The target was the PH domain of Dok-7 from Takifugu rubripes: SVVVEGYARLRDGKKWKTRWLVLRKPSPVADCLLLLVFKDKSDKVQGNKERLSATLEELCGLEVGPWYEGVAFTLAILCLTQTTLLGFDSKEALLAWDARLRYSLG

The starting binder was a 121-residue nanobody (VHH): EVQLVESGGGVVQPGGSLRLSCAASGFTLSEYFMSWVRQAPGKGPEWVSAINPRGDGAYYADSVKGRFTISRDNSKNTLYLQMNSLRPEDTALYYCAKLNSPSERPPRGHSSQGTLVTVSS

In silico complex, binder last:
Amino acid sequence: SVVVEGYARLRDGKKWKTRWLVLRKPSPVADCLLLLVFKDKSDKVQGNKERLSATLEELCGLEVGPWYEGVAFTLAILCLTQTTLLGFDSKEALLAWDARLRYSLG
Amino acid sequence: EVQLVESGGGVVQPGGSLRLSCAASGFTLSEYFMSWVRQAPGKGPEWVSAINPRGDGAYYADSVKGRFTISRDNSKNTLYLQMNSLRPEDTALYYCAKLNSPSERPPRGHSSQGTLVTVSS
Repeated sequence: SVVVEGYARLRDGKKWKTRWLVLRKPSPVADCLLLLVFKDKSDKVQGNKERLSATLEELCGLEVGPWYEGVAFTLAILCLTQTTLLGFDSKEALLAWDARLRYSLG
Repeated sequence: EVQLVESGGGVVQPGGSLRLSCAASGFTLSEYFMSWVRQAPGKGPEWVSAINPRGDGAYYADSVKGRFTISRDNSKNTLYLQMNSLRPEDTALYYCAKLNSPSERPPRGHSSQGTLVTVSS
């Protein structure tokens, strides 16, 4: 089921890219998250193919971060060998995503 | 090829200190967030600390805040974890990690051996 979705900036290598992101659990008992990345909401709503599908396994933490590369409100999903780094235009959006993810991950 | 080699672990008494090193090759350390993660026997992984590419933003799990310090020396392509006031519950295998974006192809499972820290009297 979907944990959170919406527009956010995704750190992709050395660049921030604005995408429609869907973070969901693949099943009610999963201990991982599935990240689906769409160009925009229209692509997701119309059922078009995501630009990226990634399984976030071996979750280790969820951390609100500082300003980074022009984005003031950042959130890191930490895995053993991977970080998904998200950026938001407001503190309110950051806190909403942080809260939803923390609730879902227990 | 990305390689991370951890060192500096050992056996220490409670209250002691250790400095872990993580030598990186196959990538430029200064371009990535880096982290330390630990895993005690029979438990899942526990994130310990992370540091931004410039080294001016560092983050810690509550269990280690005030006792551990993450740092990086980008000229030596090396990450460090200074561990002070060690406690028995810090006993674990410690790994460093290059934190890839979701579009990069991460290794499946563990790709490094880690360095063992044992805190016991």

The site spanned strands and loops of the target. Binder Val37, Pro45 and Trp47 covered the patch around target Cys60, Leu78 and Leu80, while binder Phe33, Pro53, Arg54 and Tyr59 lined the loop from Gly65 to Glu69. Binder Leu99, Asn100 and Pro102 followed the strand from Gln82 to Thr84. Residues are numbered sequentially along each chain, not by an antibody scheme. All structures and binding effects reported here were computed, not measured.

Step 1 introduced L99I+S103T, and the variant was predicted to lose affinity. Binder Leu99 had rested against target Gln82 and Thr83, and binder Ser103 had hydrogen-bonded to target Asp12. Both replacements branch next to the backbone, which may have strained the loop, but the variant could not be placed reliably on the target.

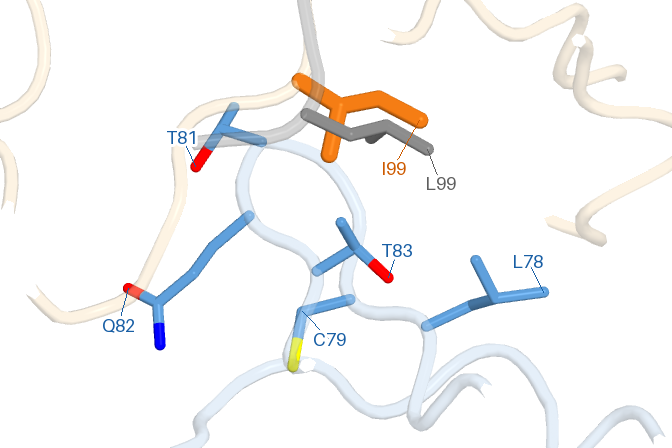
L99I is shown near target Thr81, Gln82 and Thr83, with the old side chain gray, the new one orange and target residues blue. In every panel, a dashed line is a polar contact in that particular model; the text follows the consensus of the predictions, so the two can differ.

In step 2, the F33S variant's computed affinity probably sank far below that of the running best, still the starting design. Binder Phe33 had lain against target Tyr68 and Leu85. No dependable pose emerged with serine, which is presumably too small and polar to cover these hydrophobic side chains.

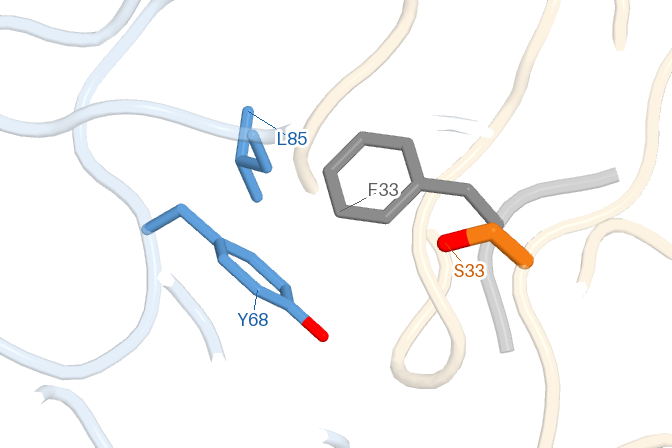
F33S is shown beside target Tyr68 and Leu85.

Step 3 predicted that S101T+P102E may render the binder less potent at binding than the running best. Binder Ser101 had only grazed target Arg11 to Gly13 and Thr83, whereas Pro102 had sat against target Leu35 and Thr84. A charge may suit that partly nonpolar spot poorly, although the pose was uncertain and neither substitution was tested alone.

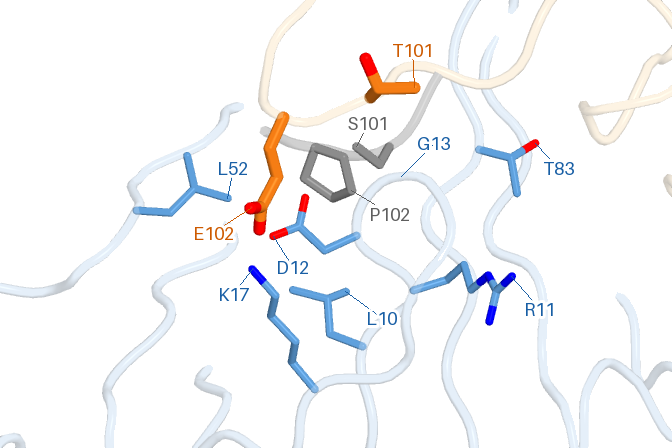
S101T+P102E is laid onto the earlier design's pose, near target Arg11, Asp12, Leu52 and Thr83.

The F33G+P102A variant of step 4 was expected to bind far less tightly than the running best. It removed the ring that had met target Tyr68 and Leu85 and the one that had met Leu35 and Thr84. No clear binding mode remained, plausibly because both substitutions reduce nonpolar surface and loosen the backbone.

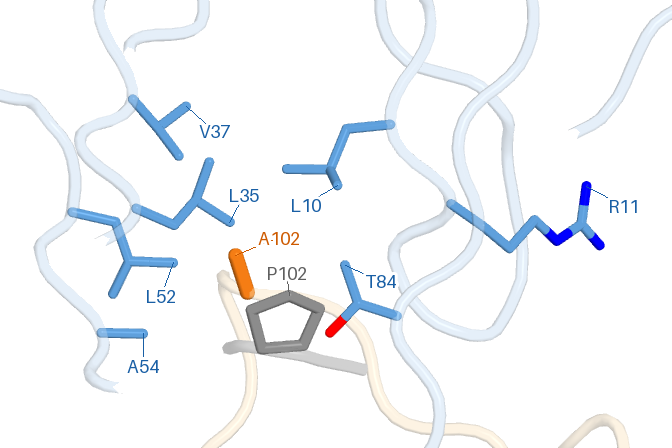
P102A is shown among target Leu35, Leu52, Ala54 and Thr84.

In step 5, S101I+P102S performed worse than the running best in the predictions. Its contacts could not be assigned with confidence. As in step 3, a polar residue replaced the proline facing target Leu35 and Thr84, though binder Ile101 may also have contributed. The starting design remained the running best.

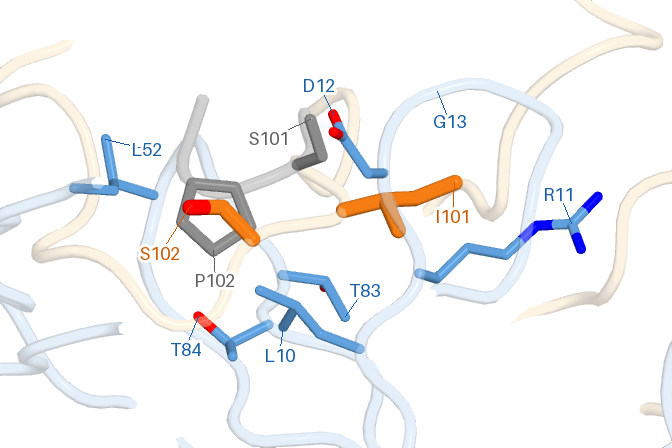
S101I+P102S is overlaid on the earlier design's pose, near target Arg11, Asp12, Thr83 and Thr84.

Step 6 introduced N52Q, and the variant showed a large gain in predicted affinity. Binder Asn52 had made no lasting contact, but Gln52 lay against target Pro66 and Tyr68, suggesting that the extra methylene let it reach the loop. Binder Tyr59 also gained contact with target Ala76, and binder Ser103 with target Leu52. N52Q was carried forward.

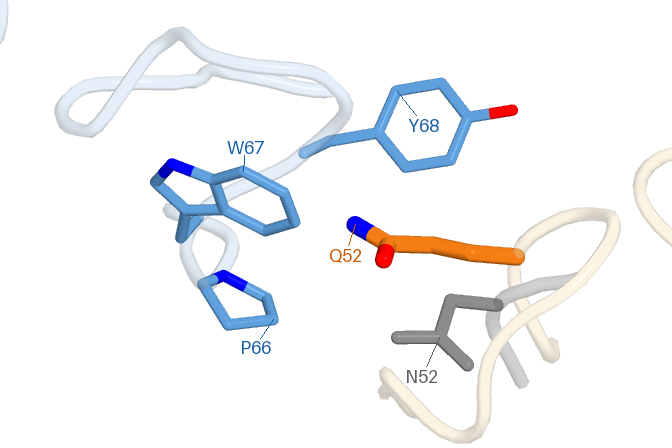
N52Q is shown beside target Pro66, Trp67 and Tyr68.

In step 7, the modelled affinity of R54N+R105G probably rose above the running best. Binder Arg54's salt bridge with target Glu69 gave way to a faint contact from Asn54. Binder Arg105 had lacked a steady partner, and Gly105 just brushed target Gln82. These contacts did not explain the gain. Both substitutions joined the running best.

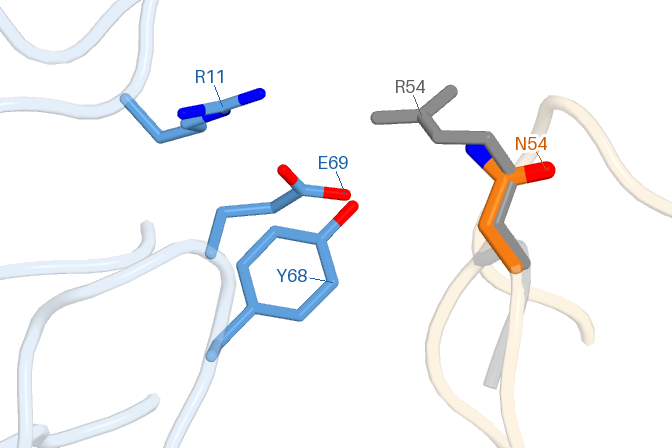
R54N is shown with target Arg11, Tyr68 and Glu69.

The calculations for step 8 suggested that P102I+G105N may weaken binding relative to the running best. Binder Ile102 met target Leu52, Ala54 and Gln82 in place of Leu35 and Thr84, and binder Asn105 found no stable partner. Binder Ser103 traded target Leu52 for a hydrogen bond to Asp12, while binder Gln52 and Pro107 lost target Pro66 and Thr81, respectively. The new packing apparently did not repay these losses.

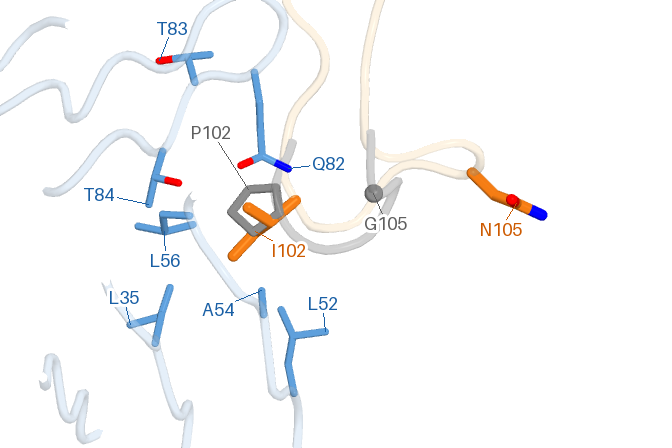
P102I+G105N is shown with target Leu35, Leu52, Ala54, Gln82 and Thr84.

The N54S+G105K variant of step 9 was expected to bind less tightly than the running best. The light contacts with target Glu69 and Gln82 disappeared, and binder Pro107 again left target Thr81. Since steps 8 and 9 both replaced Gly105, glycine may permit a loop shape that seats Pro107, though no variant isolated it.

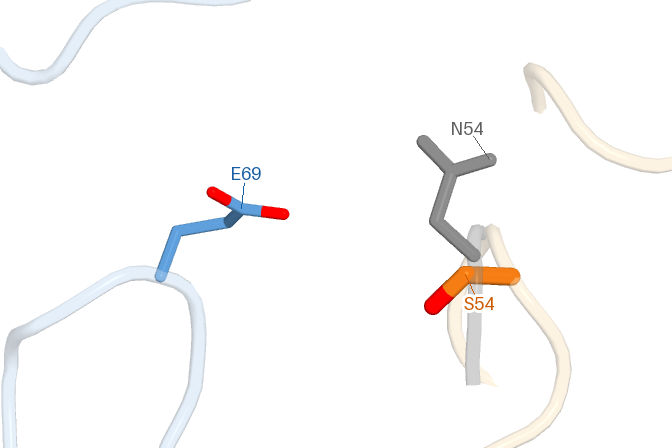
N54S is shown near target Glu69.

In step 10, N54Y+Y59R was computed to perform far worse than the running best. Binder Tyr59 had covered target Glu63, Gly65, Pro66 and Ala76, a surface that seems suited to a flat ring. Arg59 instead met target Trp67 and hydrogen-bonded to the Val64 backbone, while binder Tyr54 held no steady contact. The pose shifted, and binder Trp47, Gln52 and Leu99 lost some packing, although binder Glu31 gained a salt bridge with target Lys14.

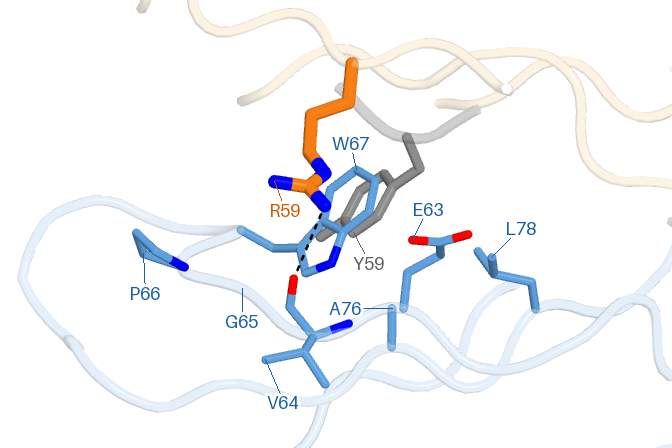
Y59R is shown with target Glu63 through Trp67, Ala76 and Leu78.

Step 11 introduced L99T+P102H, and the variant lost much predicted affinity. Binder Thr99 kept target Thr81 and Gln82 but no longer reached Thr83. Binder His102 retained proline's partners, added target Leu52 and Gln82, and hydrogen-bonded to Gln82 and Thr84. Meanwhile, target Glu63 lost binder Trp47 and paired with binder Lys65, close to the like-charged Asp62. Lost packing and repulsion may have outweighed the additions.

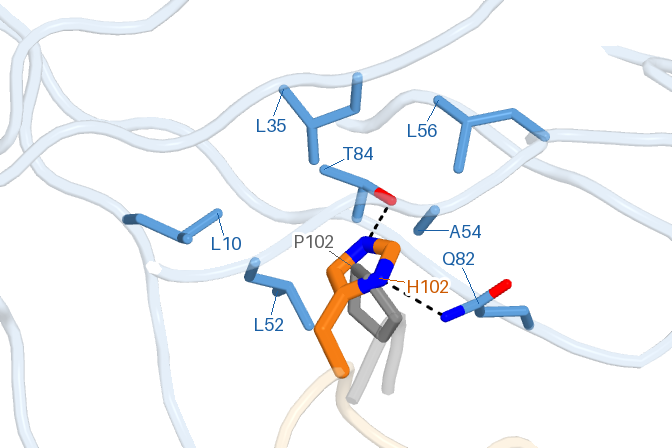
P102H is shown among target Leu35, Leu52, Gln82 and Thr84.

In step 12, the A50Y variant's computed affinity probably fell far below the running best. Binder Ala50 had only skimmed target Leu78. Tyr50 reached target Glu63 and Pro66, but the binder moved, separating its Phe33 from target Leu85, its Pro45 from Leu80 and its Trp47 from Cys60. Despite some new contacts elsewhere, the ring appeared too bulky for this space.

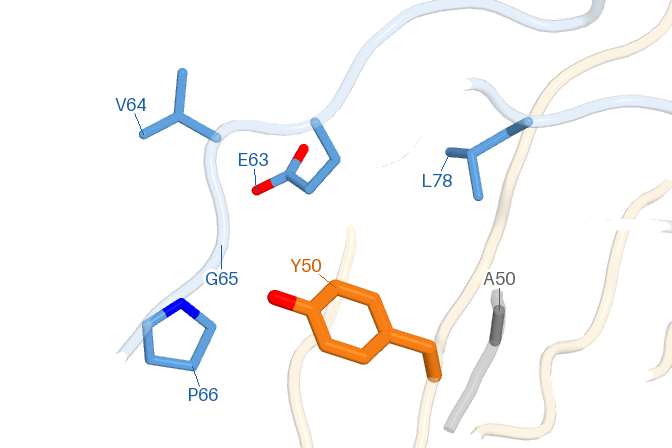
A50Y is shown with target Glu63, Pro66 and Leu78.

Step 13 predicted that L29F+P53A may make the binder more potent at binding than the running best. Neither residue at binder position 29 steadily touched the target, and Ala53 met target Tyr68 more lightly than proline had. However, binder Phe33 regained packing against Tyr68, and binder Glu31 formed a salt bridge with target Lys14. The benefit was plausibly indirect, through repositioned loops, and both substitutions were carried forward.

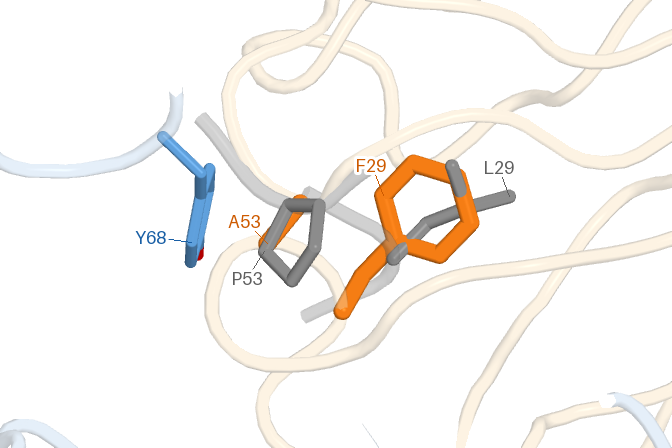
L29F+P53A is shown with target Tyr68.

The F33L+S101Y variant of step 14 was expected to bind about as well as the running best. Binder Leu33 kept target Thr83 but lost Tyr68 and Leu85. Binder Ser101 had made a backbone hydrogen bond to target Gln82, whereas Tyr101 lay across target Arg11, Asp12 and Gly13, and binder Ser103 bonded to Asp12. Gains and losses may have cancelled, and neither substitution was kept.

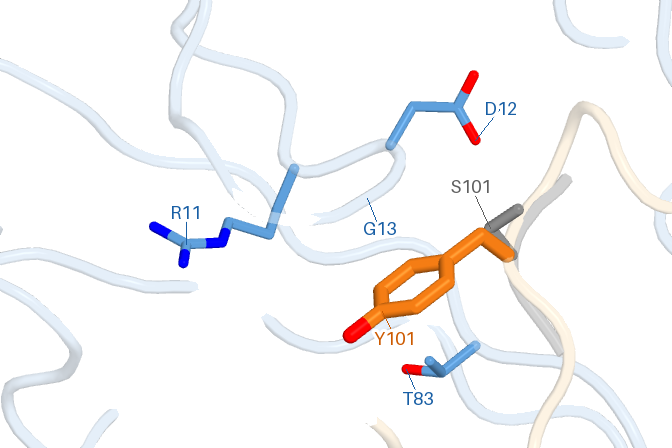
S101Y is shown beside target Arg11, Asp12, Gly13 and Thr83.

In step 15, A50D+K98T performed far worse than the running best in the modelling. Binder Ala50 and Lys98 had made only marginal contact with target Leu78 and Thr81, respectively, and the variant had no trustworthy pose. Burying a carboxylate near Leu78 could be costly, or Lys98 may have supported the binder's own loop.

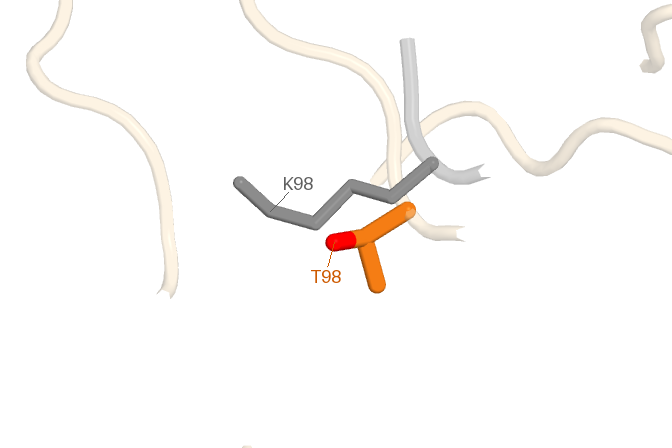
K98T is shown with no target residue close enough to be drawn.

Step 16 introduced N100Y, and the variant's predicted affinity dropped sharply. The backbone of binder Asn100 had hydrogen-bonded to those of target Thr81 and Thr83. Tyr100 reached target Leu52, Ala54 and Gln82 but kept only the Thr83 pairing. Binder Ser101 also lost its bond to target Gln82, and binder Pro107 left Thr81, suggesting that the large ring pried the loop out of alignment.

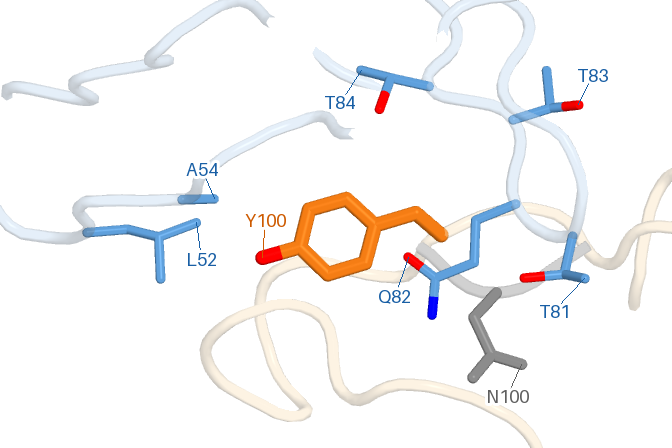
N100Y is shown with target Leu52, Ala54 and Thr81 through Thr84.

The best design overall came from step 13 and carried L29F+N52Q+P53A+R54N+R105G. It was predicted to bind far better than the start, with a confidently modelled interface.

Its sequence was: EVQLVESGGGVVQPGGSLRLSCAASGFTFSEYFMSWVRQAPGKGPEWVSAIQANGDGAYYADSVKGRFTISRDNSKNTLYLQMNSLRPEDTALYYCAKLNSPSEGPPRGHSSQGTLVTVSS

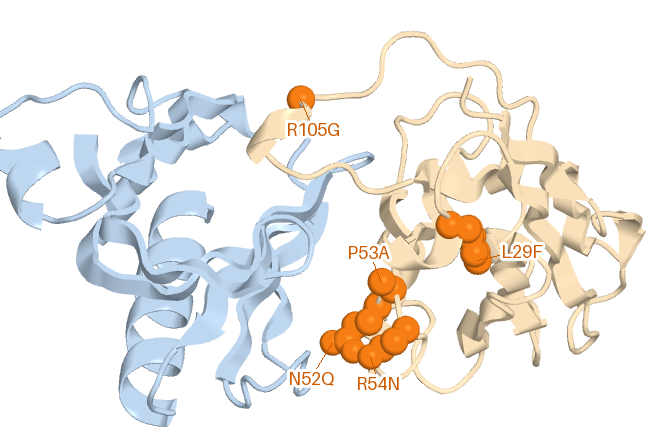
The final complex is shown with the target pale blue, the binder pale orange and side chains that differ from the start as orange spheres.

Along the target's Gly65 to Glu69 loop, the predictions favored glutamine at binder position 52, the only gain traced to a single substitution. In the final model it lay against target Tyr68 and hydrogen-bonded to the Trp67 backbone. Position 33 called for a sizeable hydrophobic residue, with phenylalanine covering target Tyr68, Thr83 and Leu85, and leucine tolerated alongside S101Y. Binder Tyr59 appeared to suit the surface around target Pro66. Binder Val37, Pro45 and Trp47 covered the Cys60, Leu78 and Leu80 patch, and binder Glu31 paired with target Lys14, but these positions were never varied.

Along target Thr81 to Thr84, the predictions favored an intact backbone pairing through binder Asn100, flanked by nonpolar Leu99 and Pro102, with Gly105 nearby and Pro107 against target Thr81. Every variant lacking Pro102 fared worse, though each carried a second substitution. The changes to avoid, on these predictions, were bulk or possibly charge at position 50, very small residues at 33, and side chains such as Tyr100 that add contacts at the expense of the backbone pairing.